Engineer: What surface of the target does the binder cover?

Analyst: The target is a nuclear transport factor 2 family protein from Streptomyces. The antibody Fv covers an early loop, one side of a helix, and the last strand and tail, a surface mixing arginines, acidic residues and hydrophobic patches. All structures and binding outcomes here are computed, not measured.

Engineer: The target sequence is: MVSTAPGGHLDADAVFIGSGEPAEGAAAVERMLRDTVILYEDGTPRTHHAVSNLAVEVDEESGVALARSCVTVFQALPELPLQAIAAGRYEDRFARRGGRWGFVERRVRIRLVGEVRGHLRG

The starting design is: VH: EVQLVESGGGLVQPDGSLRLSCAVSGYSIKYIAKLNWIRQTPGKGLEWVASVFYSGRTRYNPSVKGRITISRDGSKNTFYLQMNSLRAEDTAVYYCAKAVNFIFLNYLDVWGQGTLVTVSS VL: DIQLTQSPSSLSASVGDRVTITCRASKSLINNDQNKLNWYQQKPGRAPKLLIYAASVLQSGVPSRFSGSGSGTDFTLTISSLQPEDFATYYCQQHNYGSSTFGQGTKVEIK

Co-folded model of the target and the binder:
């Protein structure tokens, strides 16, 4: 799971879709992340998320947008050298509401798996 | 190696209470996203009872909601199942089981050996 | 909520037989392109042991005579050539809808 992507705060209505139940709204997403992502002494997961191949398609008439990207998650710990621990794709949806674009949904599909136990609670 | 050991089972009278423990060794419970209690009877097979997440949030089978409380204690590396107002249908072997939240997959990878709870009539 | 119905409830078979057990879900178990269905084996007096996850992926250490198939609502566990140690009860489990739901079990007995 790539739960700590850069970008700060989620919209109140945002939905996150992984392999479990969708997490609907910022509070639910925060609870899901807290349950699954391991934080270390410095308050971080000690991961680096590399996002690449971003492609965005906007339909101005319907007010929807779709973004697709690739993500690779790296981690280094005292007992684990810097390595890729997961790779997959994001599929993000946006909608214009009241004249403003807002984030609606992120779907995460992990395709390649390395040593994730230092990042994700089991 | 990760081991789960249940304890606290035994004979109890109707409307009685019991607290089951699930002691974890070889692994810190801070790395467990969700812990489950599963019970088993000859007639109903395996039945999920309750789950507790790392954050402390809980979920319960409707059949036991209001009578059962799941909790955890990080300092003792132990999970608990408090059972109140026990009835004959609660007679079962109770297992604790650790889920794996591996790449959005969820399966129960480590189980305890079980502890028998018998509610006498 | 979700019901998982296994068929048959029990069966008798001989060593060497091909055994097929089915699990039917009341709702689709596909989420984010994965089937959220596991298979467990339980021998008397023992806790269940995982055989297959994601409907078809064999757990490490499980003999290759076990296989899983199916998608959506209909799933099958197959033992290609039954061995003496395979006489046990088999359970399917779904995890798509929040709670752990198990099928009622299929007991495989020696004929």
């Amino acid at each position: 799971m790539v739960s700590t992507a850069p970008g700060g705060h989620l919209d109140a209505d945002a939905v996150f879709i992984g392999s479990g139940e969708p997490a609907e709204g910022a509070a639910a997403v925060e609870r899901m992340l807290r349950d699954t992502v391991i934080l270390y002494e410095d308050g971080t997961p000690r991961t680096h998320h590399a996002v690449s191949n971003l492609a965005v398609e906007v339909d101005e008439e319907s007010g929807v947008a779709l973004a697709r990207s690739c993500v690779t998650v790296f981690q280094a710990l005292p007992e684990l050298p810097l390595q890729a621990i997961a790779a997959g794709r994001y599929e993000d949806r946006f909608a214009r509401r009241g004249g403003r674009w807002g984030f609606v949904e992120r779907r995460v599909r992990i395709r390649l798996v390395g040593e994730v136990r230092g990042h994700l609670r089991g | 190696e990760v081991q789960l050991v249940e304890s606290g089972g035994g004979l109890v009278q109707p409307d009685g209470s019991l607290r089951l423990s699930c002691a974890v060794s070889g692994y810190s419970i801070k790395y467990i996203a969700k812990l489950n209690w599963i019970r088993q009877t000859p007639g109903k097979g395996l039945e999920w009872v309750a789950s507790v997440f790392y954050s402390g949030r809980t979920r319960y089978n409707p059949s036991v909601k209001g009578r059962i409380t799941i909790s955890r204690d990080g300092s003792k590396n132990t999970f608990y199942l408090q059972m109140n107002s026990l009835r004959a249908e609660d007679t079962a072997v109770y297992y604790c089981a650790k889920a794996v939240n591996f790449i959005f997959l969820n399966y129960l990878d480590v189980w305890g050996q079980g502890t028998l709870v018998t509610v006498s009539s | 909520d979700i019901q998982l119905t296994q068929s048959p409830s029990s069966l008798s078979a001989s060593v060497g037989d091909r055994v097929t057990i089915t699990c039917r879900a009341s709702k689709s178990l596909i989420n984010n392109d994965q089937n959220k269905l596991n298979w467990y084996q339980q021998k008397p007096g023992r806790a269940p042991k995982l055989l297959i996850y994601a409907a078809s992926v064999l757990q490490s250490g499980v003999p290759s005579r076990f296989s899983g198939s199916g998608s959506g609502t209909d799933f099958t566990l197959t033992i290609s050539s039954l061995q003496p140690e395979d006489f046990a009860t088999y359970y399917c489990q779904q995890h798509n809808y929040g709670s752990s739901t198990f099928g009622q079990g299929t007991k495989v007995e020696i004929k």

Numbering is sequential along each chain. Binder residues carry HC or LC, for heavy or light chain, and unlabelled residues are the target's.

The first trial changes HC lysine 30 to glutamate, in CDR-H1, where the backbone hydrogen-bonds to Arg121. What happens?

Analyst: It comes out ahead in the prediction and becomes the best design so far. The backbone bond stays, HC Tyr54 gains a hydrogen bond to Arg121, and HC Ile103 shifts its contacts. No new salt bridge appears, but replacing a positive charge near an arginine probably helps.

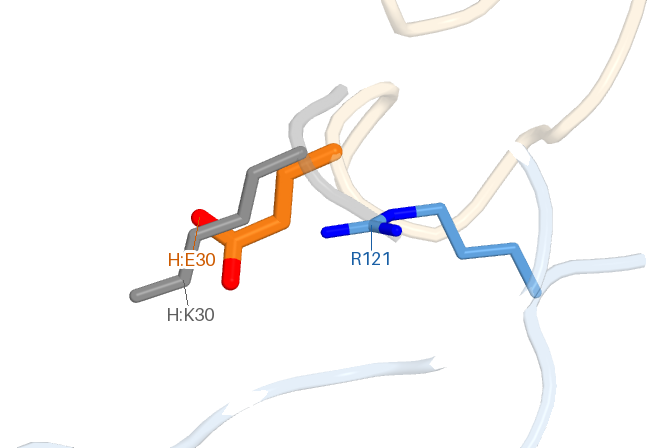
HC lysine 30 to glutamate beside Arg121, with the old side chain gray, the new one orange and target residues blue. The close-ups each come from a single predicted structure, whose polar contacts are dashed; the description keeps to bonds found in a majority of the models.

Engineer: LC Asn31, in CDR-L1, only grazes Ile17, Gly20 and Arg107. What about LC asparagine 31 to tyrosine?

Analyst: Predicted binding is about the same, so the edit is not kept. The ring lies along Ile17 and Ser19 through Pro22, with a hydrogen bond to the Gly20 backbone. HC Ile103 loses a backbone bond to Ser19, which may offset that.

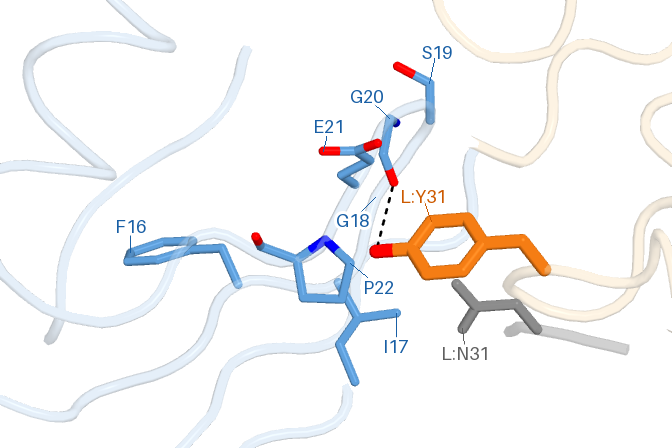
LC asparagine 31 to tyrosine, with Phe16 through Pro22.

Engineer: And LC glutamine 34 to tryptophan, in the same loop? The glutamine just brushes Ser19.

Analyst: It is predicted to bind far worse and is dropped. The binder has no reliable placement, so new contacts cannot be read. Perhaps the bulky indole does not fit here.

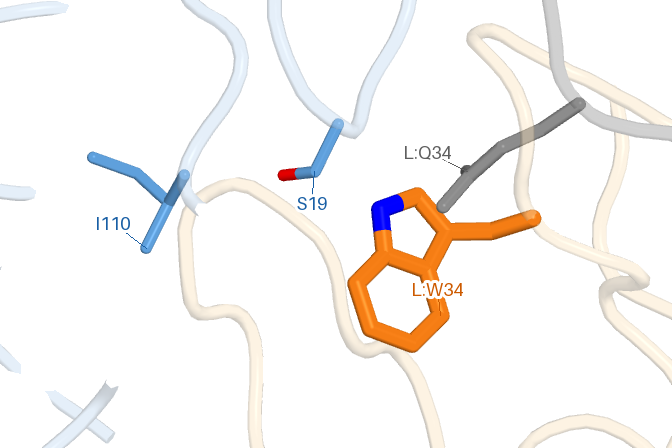
LC glutamine 34 to tryptophan, near Ser19 and Ile110.

Engineer: In CDR-H2, HC Tyr54 rests against Asp35 and Arg121 and hydrogen-bonds to the latter. How does HC tyrosine 54 to alanine fare?

Analyst: The calculation strongly disfavors it, and the tyrosine stays. Again the pose is uncertain. Losing both ring and hydroxyl plausibly removes a support between the target's helix and tail.

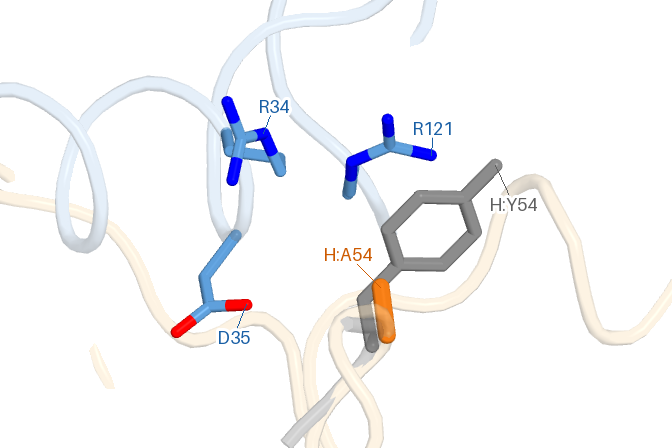
HC tyrosine 54 to alanine, with Arg34, Asp35 and Arg121.

Engineer: Next is HC tyrosine 31 to leucine, in CDR-H1. The tyrosine touches Ile38, and its backbone pairs with that of Gly122.

Analyst: It draws level in silico and is not adopted. Leucine keeps both interactions, suggesting that an aromatic ring is optional here.

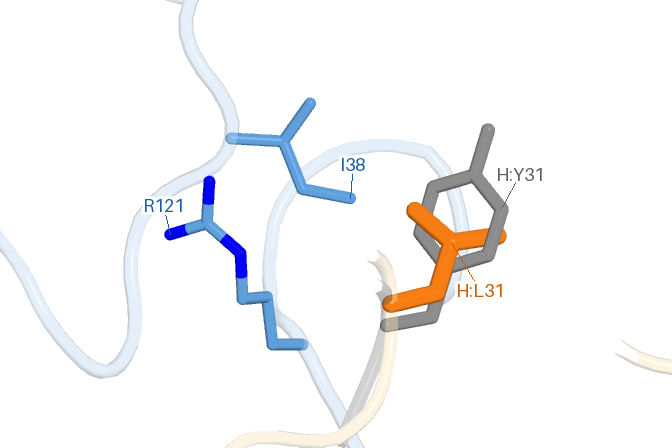
HC tyrosine 31 to leucine, near Ile38 and Arg121.

Engineer: HC Phe102, in CDR-H3, lies against Val116, Leu120, Arg121 and Gly122. What does HC phenylalanine 102 to asparagine do?

Analyst: It is predicted to weaken binding, so it is set aside. Of those partners only Leu120 remains, although the backbone gains a bond to Ser19. A small polar side chain probably covers the tail's hydrophobic surface poorly.

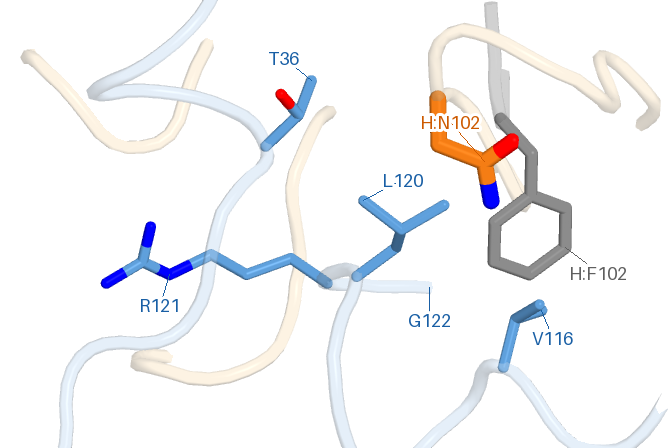
HC phenylalanine 102 to asparagine, with Val116, Leu120, Arg121 and Gly122.

Engineer: What about HC phenylalanine 53 to tyrosine, where the CDR-H2 ring meets Asp35?

Analyst: The prediction hardly moves, and phenylalanine stays. Tyrosine makes the same contact, and its hydroxyl finds no target partner.

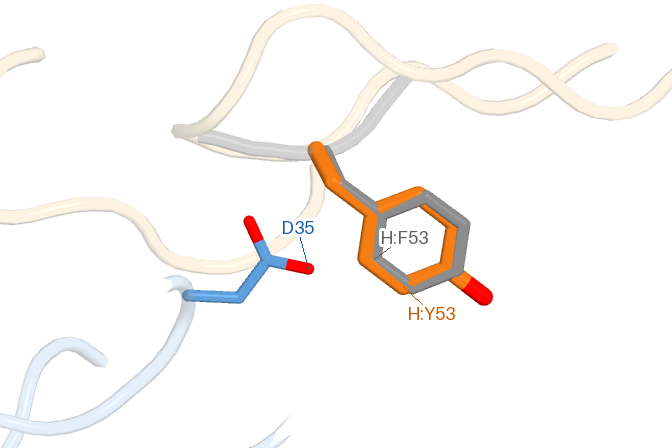
HC phenylalanine 53 to tyrosine, beside Asp35.

Engineer: HC Phe104, in CDR-H3, touches Ile110. How does HC phenylalanine 104 to tryptophan compare?

Analyst: The calculation has no clear preference, so it is not carried forward. Tryptophan adds Val113, Val116 and Leu120, plus a backbone bond to Ser19. The contacts do not explain why this brings no gain.

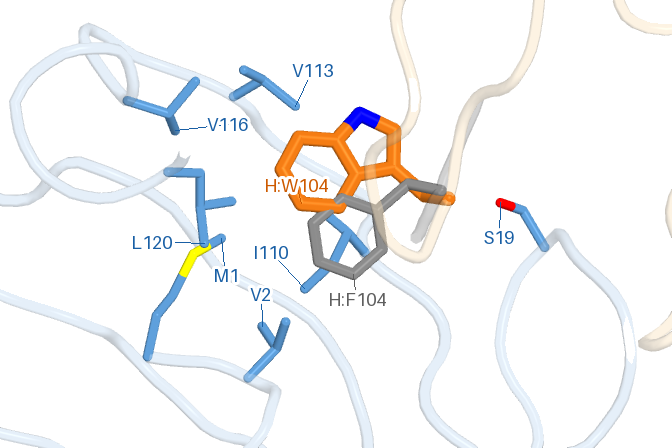
HC phenylalanine 104 to tryptophan, with Ser19, Ile110, Val113, Val116 and Leu120.

Engineer: Now take HC tyrosine 54 to tryptophan, replacing the residue that touches Asp35 and hydrogen-bonds to Arg121.

Analyst: It underperforms in silico and is discarded. The indole touches both and reaches Arg34, but the hydrogen bond is gone. Together with the alanine result, this suggests that the tyrosine hydroxyl matters.

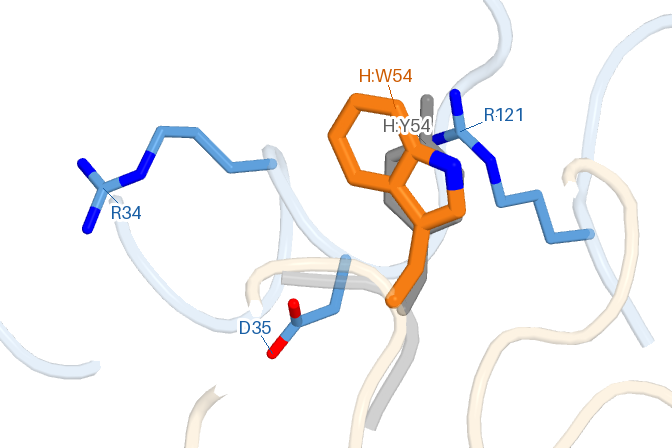
HC tyrosine 54 to tryptophan, with Arg34, Asp35 and Arg121.

Engineer: And HC tyrosine 31 to histidine, at the contact with Ile38 and the Gly122 backbone?

Analyst: Predicted binding is essentially unchanged, and tyrosine remains. Like leucine, histidine preserves both interactions. The position seems tolerant, perhaps because its hydrogen bond needs no particular side chain.

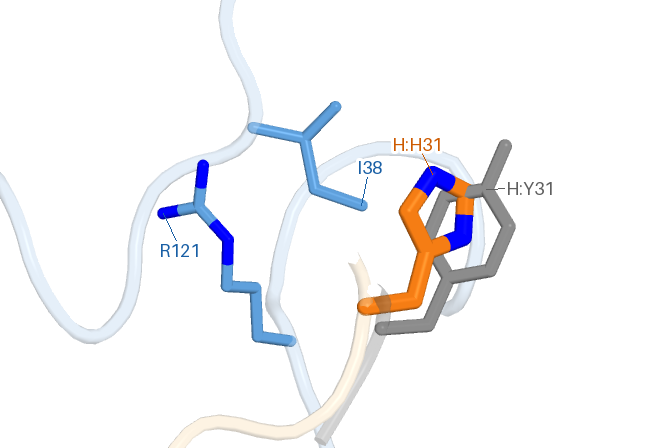
HC tyrosine 31 to histidine, near Ile38 and Arg121.

Engineer: HC Ile103, in CDR-H3, touches Val2 and bonds to Ser19 through its backbone. What comes of HC isoleucine 103 to tyrosine?

Analyst: It is predicted to bind better and joins HC Glu30 in the best design so far. Tyrosine keeps a backbone bond to Ser19 and settles against Ala86, Ile110, Val113 and Leu120. HC Phe104 trades Ile110 for Arg111, HC Leu105 reaches Val113, and the LC Asn32 backbone bonds to Arg111. The ring probably fills the hydrophobic patch better, though these shifts may contribute.

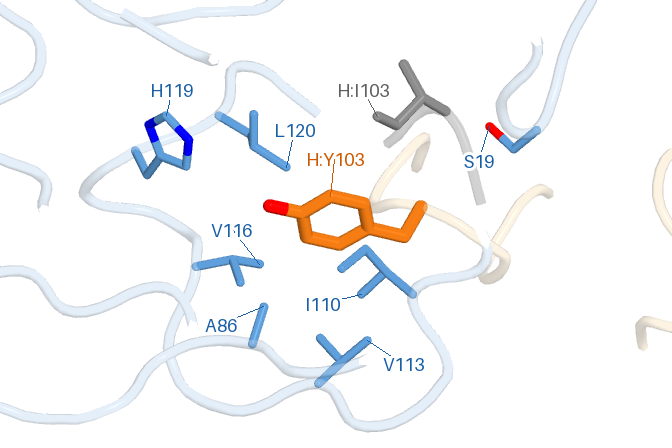
HC isoleucine 103 to tyrosine, with Ser19, Ala86, Ile110, Val113 and Leu120.

Engineer: On that design, what about HC alanine 33 to serine? The CDR-H1 alanine touches Arg121 and pairs backbones with Gly122.

Analyst: It comes out even in the prediction and is left out. Serine keeps those contacts and adds a hydrogen bond to the Gly122 backbone, which may only repay the cost of taking its hydroxyl out of water.

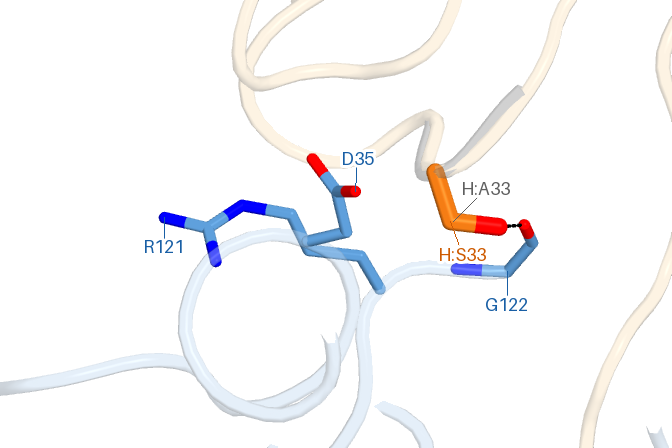
HC alanine 33 to serine, with Asp35, Arg121 and Gly122.

Engineer: HC tyrosine 54 to alanine returns, now alongside HC Tyr103. HC Tyr54 still touches Asp35 and bonds to Arg121. What happens here?

Analyst: It comes out behind in the prediction, by a plainer margin than the earlier steep drop, and is not kept. Alanine touches both residues but lacks the hydrogen bond, as tryptophan does, again pointing to the hydroxyl.

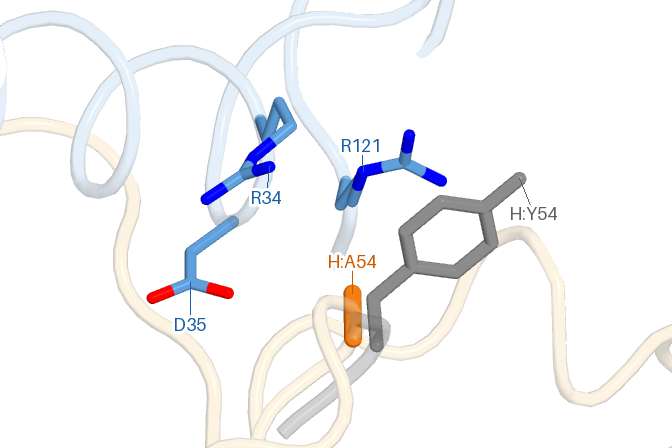
HC tyrosine 54 to alanine, shown with Arg34, Asp35 and Arg121.

Engineer: And LC asparagine 31 to tyrosine on this design, where the asparagine hydrogen-bonds to the Gly20 backbone?

Analyst: Once more the calculation finds little difference, so asparagine stays. Tyrosine keeps that bond and covers Ile17, Ser19, Gly20 and Pro22, while LC Gln34 loses Arg111. Extra coverage of this loop apparently earns little.

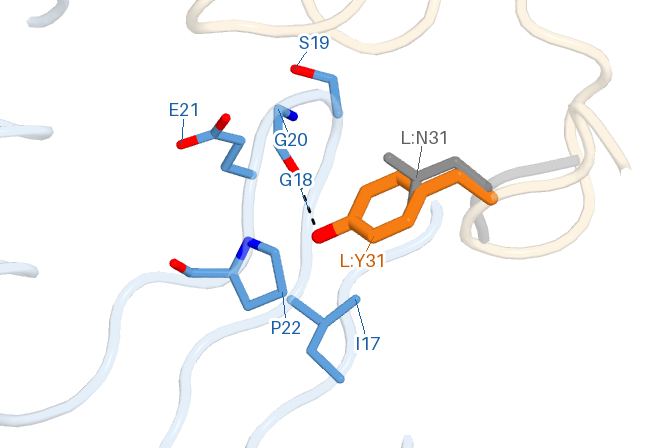
LC asparagine 31 to tyrosine, with Ile17 through Pro22.

Engineer: HC Leu105, in CDR-H3, leans on Val113. How about HC leucine 105 to proline?

Analyst: The calculation disfavors it, and leucine is retained. Proline meets Ser19 instead, and HC Phe102 loses Val116, Arg117 and Gly122. Its constrained backbone probably reshapes the loop, at a cost that new contacts elsewhere do not cover.

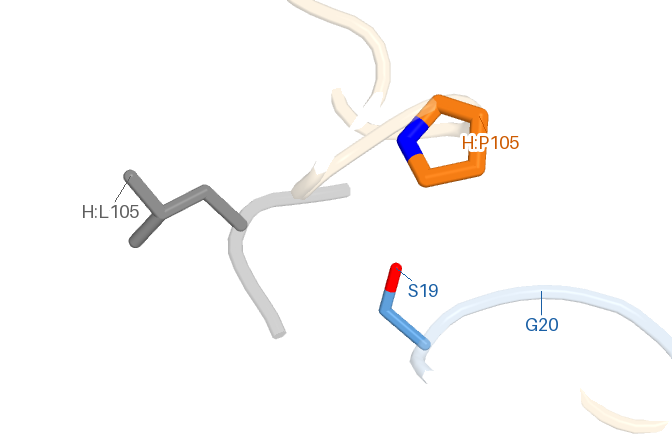
HC leucine 105 to proline near Ser19 and Gly20, with the old binder laid onto the new pose.

Engineer: What of HC phenylalanine 102 to tyrosine? The ring currently contacts Val116, Arg117, Leu120 and Gly122.

Analyst: It performs about equally in silico and is not taken up. Tyrosine keeps those partners and adds Arg121. Given the asparagine result, the ring seems to matter here and the hydroxyl does not.

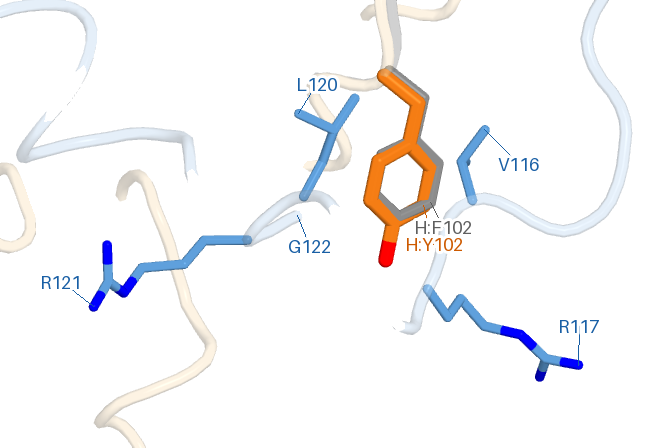
HC phenylalanine 102 to tyrosine, with Val116, Arg117 and Leu120 through Gly122.

Engineer: HC Asn106, in CDR-H3, makes only glancing contact with Ser19. What follows from HC asparagine 106 to isoleucine?

Analyst: It falls far behind in the prediction and is dropped. Isoleucine has no consistent target contact, HC Tyr54 loses Asp35 and its bond to Arg121, and HC Phe102 loses Arg117. The asparagine may support a loop shape that positions other contacts.

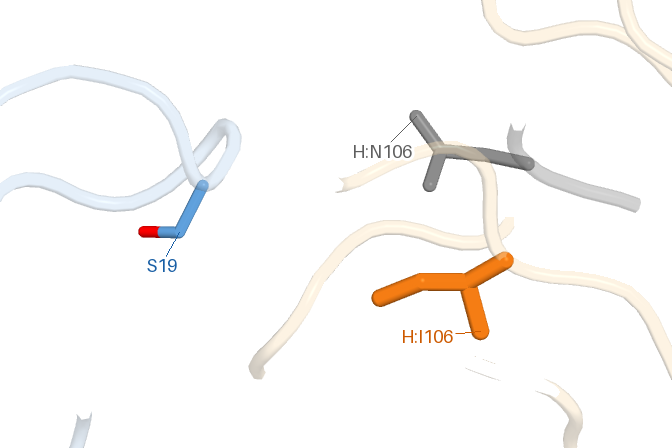
HC asparagine 106 to isoleucine, near Ser19.

Engineer: Which design is best overall?

Analyst: The one carrying HC lysine 30 to glutamate and HC isoleucine 103 to tyrosine. It is predicted to bind far better than the start, with moderate confidence in the modelled interface.

Its sequence is: VH: EVQLVESGGGLVQPDGSLRLSCAVSGYSIEYIAKLNWIRQTPGKGLEWVASVFYSGRTRYNPSVKGRITISRDGSKNTFYLQMNSLRAEDTAVYYCAKAVNFYFLNYLDVWGQGTLVTVSS VL: DIQLTQSPSSLSASVGDRVTITCRASKSLINNDQNKLNWYQQKPGRAPKLLIYAASVLQSGVPSRFSGSGSGTDFTLTISSLQPEDFATYYCQQHNYGSSTFGQGTKVEIK

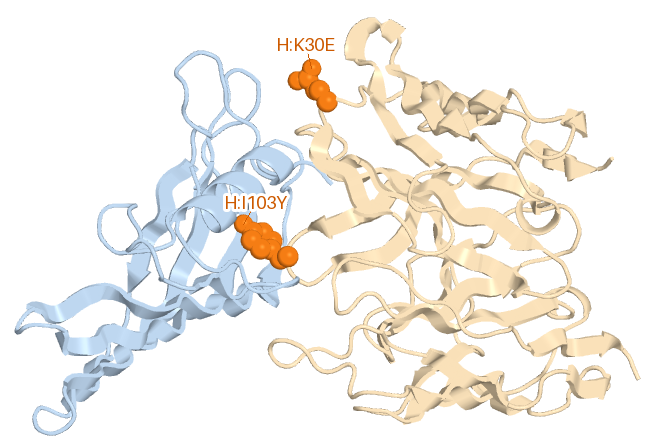
The whole final complex, with the target pale blue, the binder pale orange and side chains differing from the start as orange spheres.

Engineer: So what does this target want from a binder?

Analyst: The predictions favor tyrosine at HC 103 against Ala86, Ile110, Val113 and Leu120, and an aromatic ring at HC 102 over the tail. Around Arg121, they favor a hydrogen-bonding tyrosine at HC 54 and glutamate over lysine at HC 30. HC 31 and HC 33 pair backbones with Gly122 and tolerate the side chains tried.

The modelled interface also uses salt bridges from HC Arg57 to Asp35, HC Arg59 to Glu21 and LC Asp33 to Arg109, plus hydrogen bonds from HC Ser55 and LC Asn32, though no trial edits these.

The predictions disfavor replacing HC Tyr54 with alanine or tryptophan, as well as asparagine at HC 102, proline at HC 105, isoleucine at HC 106 and tryptophan at LC 34. Those last two show that a residue with little target contact is not necessarily free to change, while larger rings at LC 31 and HC 104 add contact without improving predicted binding.